Minibinder mutants against a Nocardioides phosphodiesterase

The target is a phosphodiesterase from Nocardioides.

Target sequence: MPLLTAAVRGASSVGGAVLCGATRALAAVRPAAKPLHPQGRVLEACLYRHGVEPPLGVEFLDTVSTDEVVVRESRAIGLPRQLPDIHGLAIKMTNADGTTGDLLFATTGSGRLSRFVLTFSKSTYGRPLTTLLPYSTSAGPIVLGARAVGFSTVELRCSVGDGEWRHFADLRLSETVGADQDISFDPVRNQLPGLEQYGWVTRLRAPAYEEARESRSE

Starting binder, the first template: MKLFKEYLSETKNPDLKEIKKIRYKAFKKSYKKYEKPFLKYFGGYSSEEVLSYLFEKVISFALGN

In silico complex, binder last:
Amino acid sequence: MPLLTAAVRGASSVGGAVLCGATRALAAVRPAAKPLHPQGRVLEACLYRHGVEPPLGVEFLDTVSTDEVVVRESRAIGLPRQLPDIHGLAIKMTNADGTTGDLLFATTGSGRLSRFVLTFSKSTYGRPLTTLLPYSTSAGPIVLGARAVGFSTVELRCSVGDGEWRHFADLRLSETVGADQDISFDPVRNQLPGLEQYGWVTRLRAPAYEEARESRSE
Amino acid sequence: MKLFKEYLSETKNPDLKEIKKIRYKAFKKSYKKYEKPFLKYFGGYSSEEVLSYLFEKVISFALGN
Repeated sequence: MPLLTAAVRGASSVGGAVLCGATRALAAVRPAAKPLHPQGRVLEACLYRHGVEPPLGVEFLDTVSTDEVVVRESRAIGLPRQLPDIHGLAIKMTNADGTTGDLLFATTGSGRLSRFVLTFSKSTYGRPLTTLLPYSTSAGPIVLGARAVGFSTVELRCSVGDGEWRHFADLRLSETVGADQDISFDPVRNQLPGLEQYGWVTRLRAPAYEEARESRSE
Repeated sequence: MKLFKEYLSETKNPDLKEIKKIRYKAFKKSYKKYEKPFLKYFGGYSSEEVLSYLFEKVISFALGN
């Protein structure tokens, strides 16, 4: 427990030799109180869905539509711009029935394994992005992906499981830059038509339980 | 690996402990590509200390926050 002595000023943490224990013991040490700026920027954008071919039976992916959307680009940790971070891309839209739909991507790989793995990137679009975890759909588990294909165009794609990527939409970003405030995203409450969260995904996204477990992996 | 089959199973919940182990392993691999600039920024800490700190931040990020 080499770092408990440095980290324990005011806190009690007993880490073990297991990976989570060592991580929690070290996590009680805050490296040099360096400022973190978990900020992003908000952009207006248009989402041009041409629909996946052949159709999958998933409404969001099958529908041809042009939608005005709000996009947030963010750095998850909040490290300075000179350093890589885990980057996020979030899209907020209005569904055909008037409800809100939220779609969140993070920087990952794009292969059969790496699409499920967060990776450091120097910029939002310096690496592929995926939804990290699958959605439950009538076509089975589906992962969505995003990649830049031009200065202001982001290709959206989908895959059944770890299968091939299939293009279904283009996101055209405005160069309008807004303040990073007042916008929240909740992909569990604000679902897209035909894309549902698995129960185990919802549990994995319960930060209070996961953070408590990992910070107490004594 | 078993993890991907569990992610894609319609009838099984995946083992969340195993998922966290795989995430840490992959995260560490990505972290190592940038280890030098991280250590320069966080001066005075070991690589394992910085890695653990960053991993905790990413975990609390949790997709959909």

All structures and changes in binding described here are computed predictions, not laboratory measurements.

The first mutant, P14M, replaces a proline in the binder's second helix that rests against the target's Trp200. It underperforms the template in silico and is dropped. Met14 finds no lasting partner, the binder shifts, and its Tyr7 also loses Trp200. A flexible side chain may be a poor substitute for a rigid proline ring stacked on tryptophan.

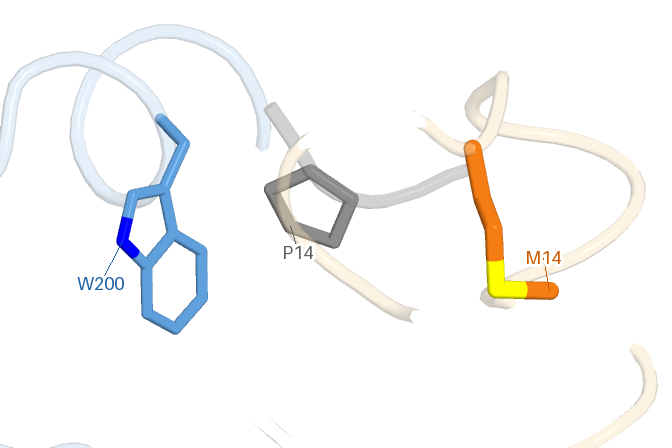
P14M beside target Trp200, with the old side chain in gray, the new one in orange and the target in blue. The close-ups each come from a single predicted structure, whose polar contacts are dashed; some don't hold up in repeat predictions, and the text doesn't count them.

Y45L changes a binder loop tyrosine that lies against the target's Val29 and Pro31. Predicted affinity is about the same, so the tyrosine stays. Leu45 keeps only Pro31, which suggests that a smaller nonpolar group is enough here.

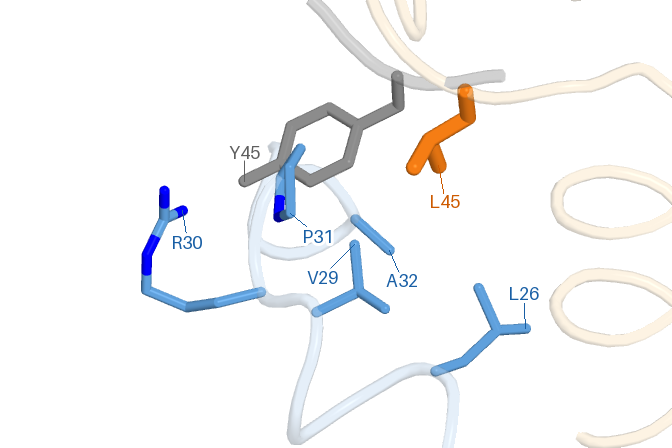
Y45L with target Val29, Arg30 and Pro31.

Y45F removes just the hydroxyl from that tyrosine beside target Val29 and Pro31. This mutant also ties with the template in silico and is not kept. Phe45 settles against target Ala25 and Leu26 instead, so the loop appears to have more than one comparable resting place.

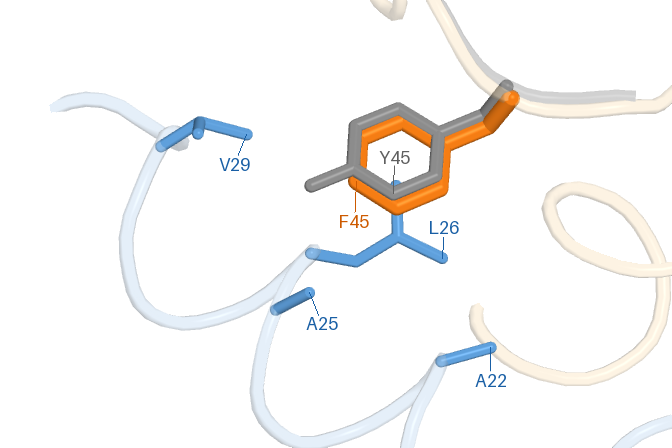
Y45F with target Ala25, Leu26 and Val29, the old binder superimposed on the new pose.

In the binder's third helix, F55K replaces a phenylalanine that has no consistent contact with the target. No change in affinity is expected, and the template stands. Lys55 is equally unengaged, probably explaining why such different chemistry is tolerated.

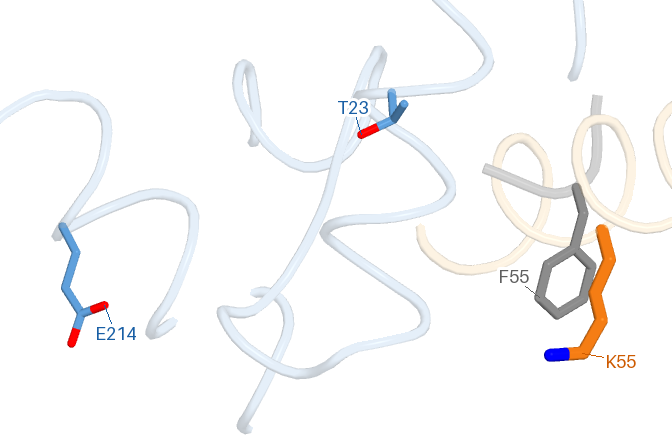
F55K with target Thr23 and Glu214.

A62L enlarges an alanine farther along that helix, also without a regular target partner. The mutant performs on a par with the template in silico and is set aside. Leu62 reaches target Leu118 and Leu132, but the binder moves and its Ser30 stops packing against target Thr119. The gains and losses may cancel.

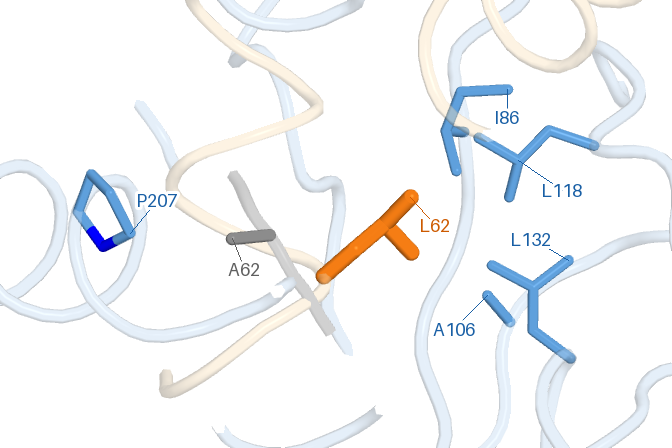
A62L among target Ile86, Leu118 and Leu132.

I19F puts an aromatic ring in the second helix, where the binder's isoleucine only grazes target Trp200. The mutation is expected to enhance affinity, and this mutant becomes the template. In a shifted pose, Phe19 lies against target Leu133, Trp200 and Leu204. The larger side chain likely fills a hydrophobic patch that isoleucine hardly reaches, outweighing some contacts lost by the binder's first helix.

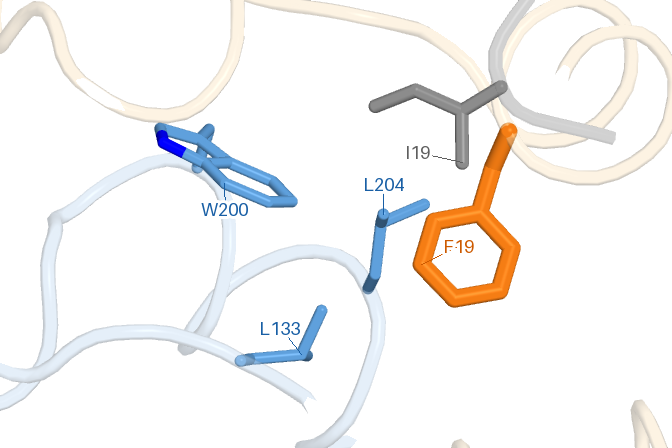
I19F with target Leu133, Trp200 and Leu204.

F42D exchanges a binder loop phenylalanine, which sits on target Leu79, for aspartate. The result underperforms in silico, so Phe42 is retained. The pose changes, and Asp42 merely brushes target Arg24. A short, charged side chain presumably cannot replace the ring as a cover for the leucine.

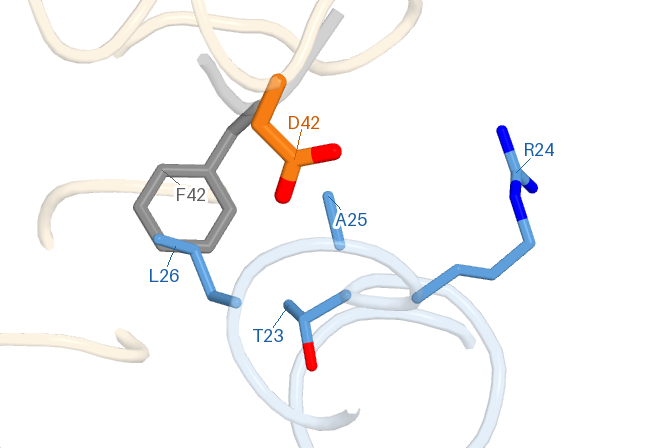
F42D with target Thr23, Arg24, Ala25 and Leu26, the old binder overlaid on the new pose.

E49G strips the side chain from a third-helix glutamate that has no stable target contact. Modelled affinity holds level, and the glutamate stays. Gly49 comes only lightly against target Pro31, and in this pose there seems to be little to lose.

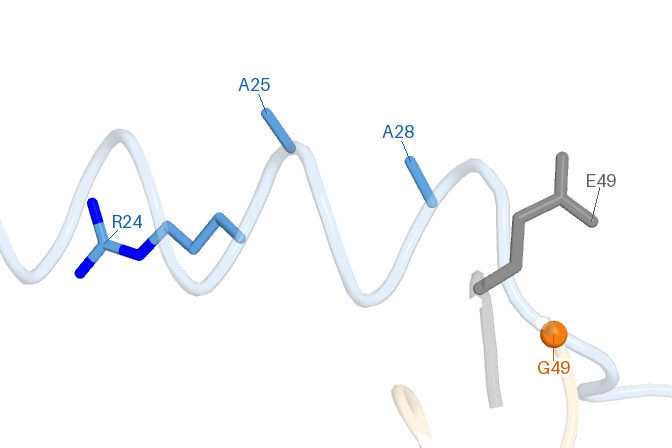
E49G with target Arg24, Ala25 and Ala28.

V58A trims a third-helix valine nestled among target Ile77, Ile86 and Leu118. This mutant outperforms the template in silico and replaces it, carrying I19F along. Ala58 only skims those three residues, but binder Phe27 now reaches Ile86 and Leu118, while binder Phe61 trades Ile86 for target Gly88. The smaller residue may give the surrounding rings room to settle.

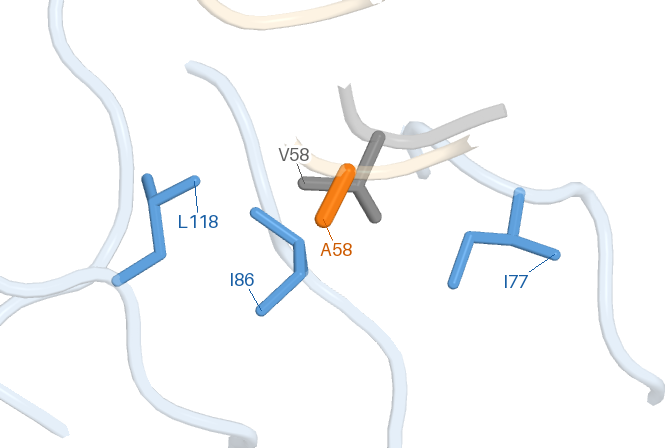
V58A with target Ile77, Ile86 and Leu118.

L54E introduces a charge one turn earlier, where the binder's leucine meets target Ile77, Leu79 and Phe120. Affinity is predicted to be essentially unchanged, and the mutation is not adopted. Glu54 keeps Ile77 and Phe120 as the binder shifts. Its methylene groups may supply some of the packing, though the contacts do not explain why the charge costs so little.

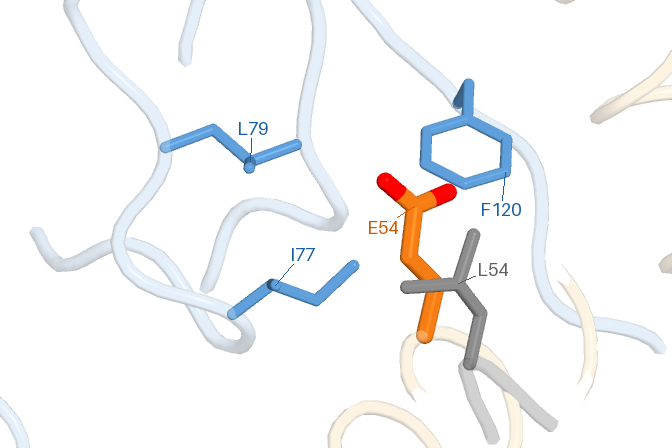
L54E with target Ile77, Leu79 and Phe120.

D15E lengthens an aspartate near the start of the second helix that has only a glancing contact with target Leu204. Enhanced affinity is expected, and the mutation joins I19F and V58A in the template. Glu15 lies along target Arg203 and forms a salt bridge with it, probably thanks to the extra methylene. The pose also adjusts: binder Asn13 hydrogen-bonds to the Arg203 backbone, and binder Tyr31 meets target Phe120.

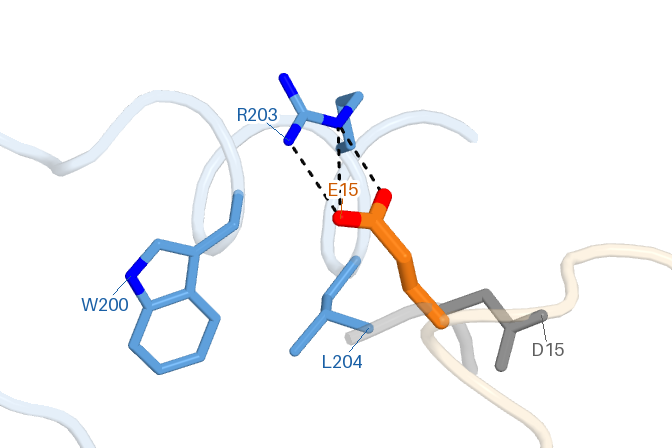
D15E with target Trp200, Arg203 and Leu204.

I22L swaps a second-helix isoleucine, which holds no lasting target contact, for its isomer. The two versions are level in silico, so Ile22 remains. Leu22 finds no partner either, consistent with a position outside the interface.

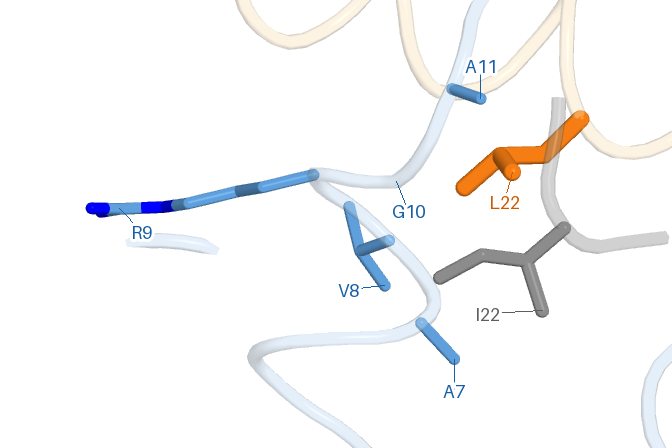
I22L with the target stretch from Ala7 to Ala11.

At the end of the third helix, L63R replaces a leucine that leans on target Leu204 and Arg205. The mutation is expected to reduce affinity sharply and is discarded. Arg63 stays against Arg205, adding a backbone hydrogen bond, but loses Leu204. Binder Glu15 and Asn13 also lose their bonds to target Arg203. Placing a positive charge near two target arginines, at the cost of nonpolar packing, likely unsettles this whole region.

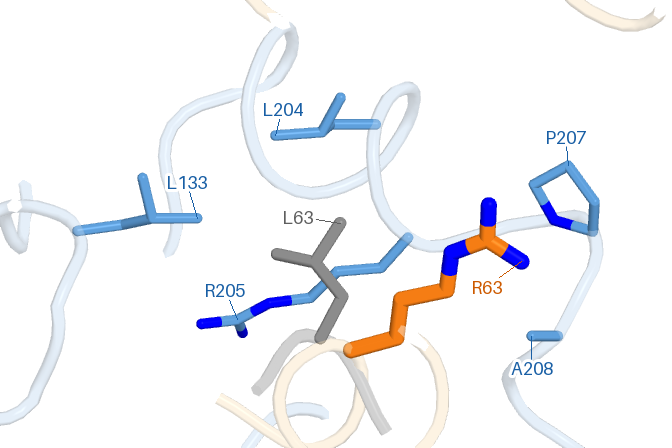
L63R with target Leu133, Leu204 and Arg205.

L54M returns to the binder leucine that contacts target Ile77, Leu79 and Phe120. It makes no appreciable difference in silico, and leucine is kept. Met54 touches the same three residues. Together with L54E, this suggests that the site accepts varied side chains of roughly this size.

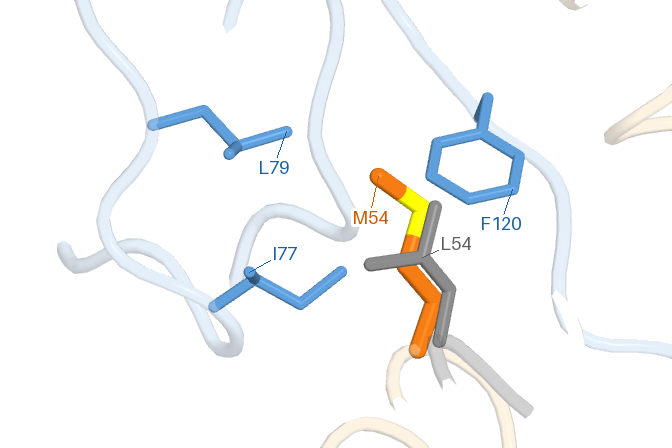
L54M with target Ile77, Leu79 and Phe120.

L63I moves the branch point of the binder side chain resting on target Leu204 and Arg205. Predicted affinity matches that of the template, which is left as it is. Ile63 preserves both contacts. Set beside the arginine mutant, this implies that nonpolar character matters more here than exact shape.

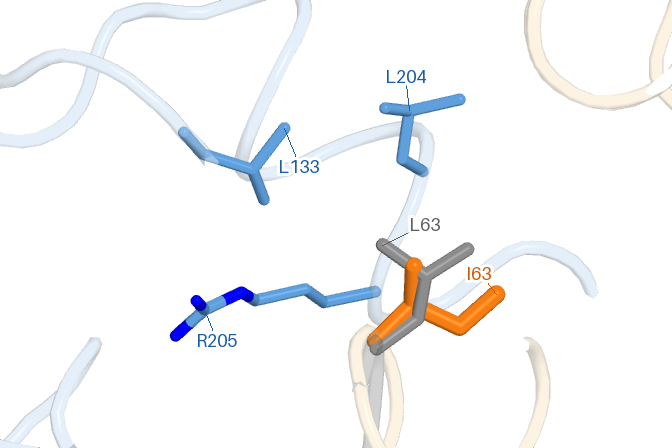
L63I with target Leu133, Leu204 and Arg205.

N65M alters the binder's C-terminal asparagine, which touches target Ala208. The mutant neither gains nor loses ground in silico and is not carried forward. Met65 reaches target Leu104, Phe105, Ala106 and Thr131 and makes a backbone hydrogen bond to Arg205. Why these additions bring no benefit is unclear, although a mobile chain end may contribute little.

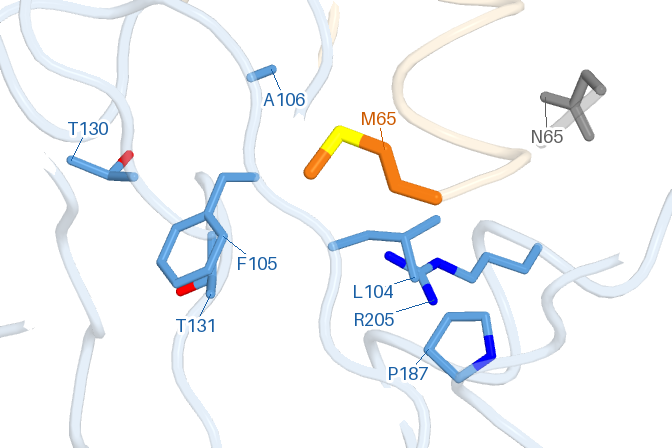
N65M with target Leu104, Phe105, Ala106 and Thr131, the old binder superimposed on the new pose.

G64A adds a methyl group to the neighboring loop glycine, which is in faint contact with target Ala208 and Tyr209. Expected affinity stays about where it was, and glycine is retained. Ala64 rests on Ala208, probably too small an addition to matter.

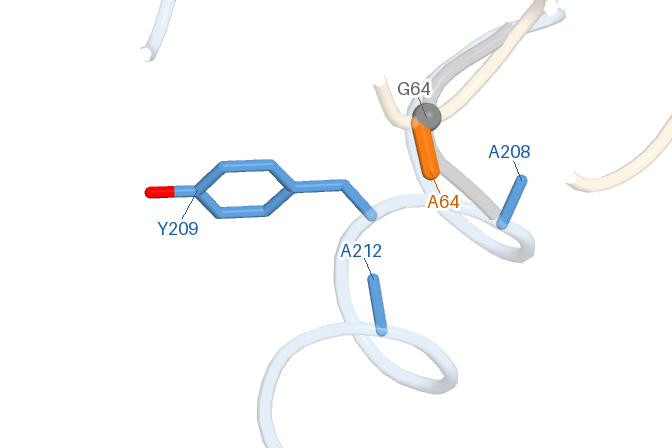
G64A with target Ala208, Tyr209 and Ala212.

L16H substitutes histidine for a second-helix leucine that presses against target Leu204. This mutant underperforms by a wide margin in silico and is rejected. His16 still touches Leu204, but the binder shifts, and its Asn13 and Tyr45 lose hydrogen bonds to the target backbone at Arg203 and Ala33, respectively. The flat, polar imidazole is probably a poor match for this aliphatic surface.

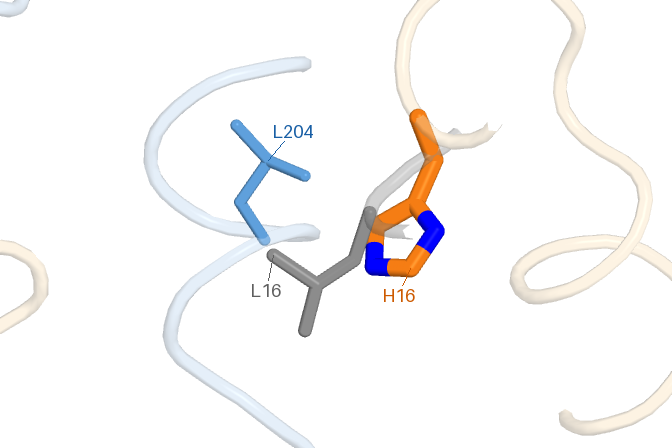
L16H with target Leu204.

The best design overall is I19F/V58A/D15E, which far outperforms the starting binder in silico and has a confidently predicted interface.

Final sequence: MKLFKEYLSETKNPELKEFKKIRYKAFKKSYKKYEKPFLKYFGGYSSEEVLSYLFEKAISFALGN

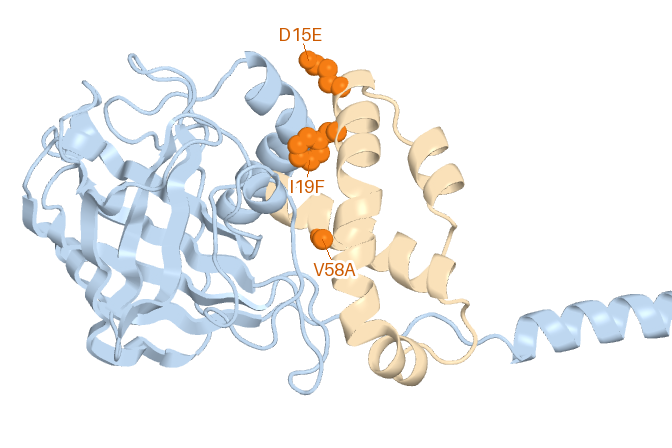
The whole final complex, with the target in pale blue, the binder in pale orange and the side chains that differ from the start as orange spheres.

The predictions favor a binder that grips the target helix around Arg203 and Leu204. That means an aromatic ring at binder position 19, leucine at 16, leucine or isoleucine at 63, and a glutamate at 15 to reach the arginine. They also favor broad nonpolar coverage of target Ile77, Leu79, Ile86, Leu118 and Phe120. Binder Phe27, Tyr31, Tyr34, Phe38, Phe42, Leu54 and Phe61 supply much of it in the model, and alanine suits position 58 better than valine.

The changes to avoid, by these predictions, are above all histidine at binder position 16 and arginine at 63, followed by aspartate at 42 and methionine in place of Pro14. Binder positions 22, 45, 49, 54, 55, 62, 64 and 65 tolerate the substitutions tried, and extra contacts at the C-terminus bring no predicted gain in affinity.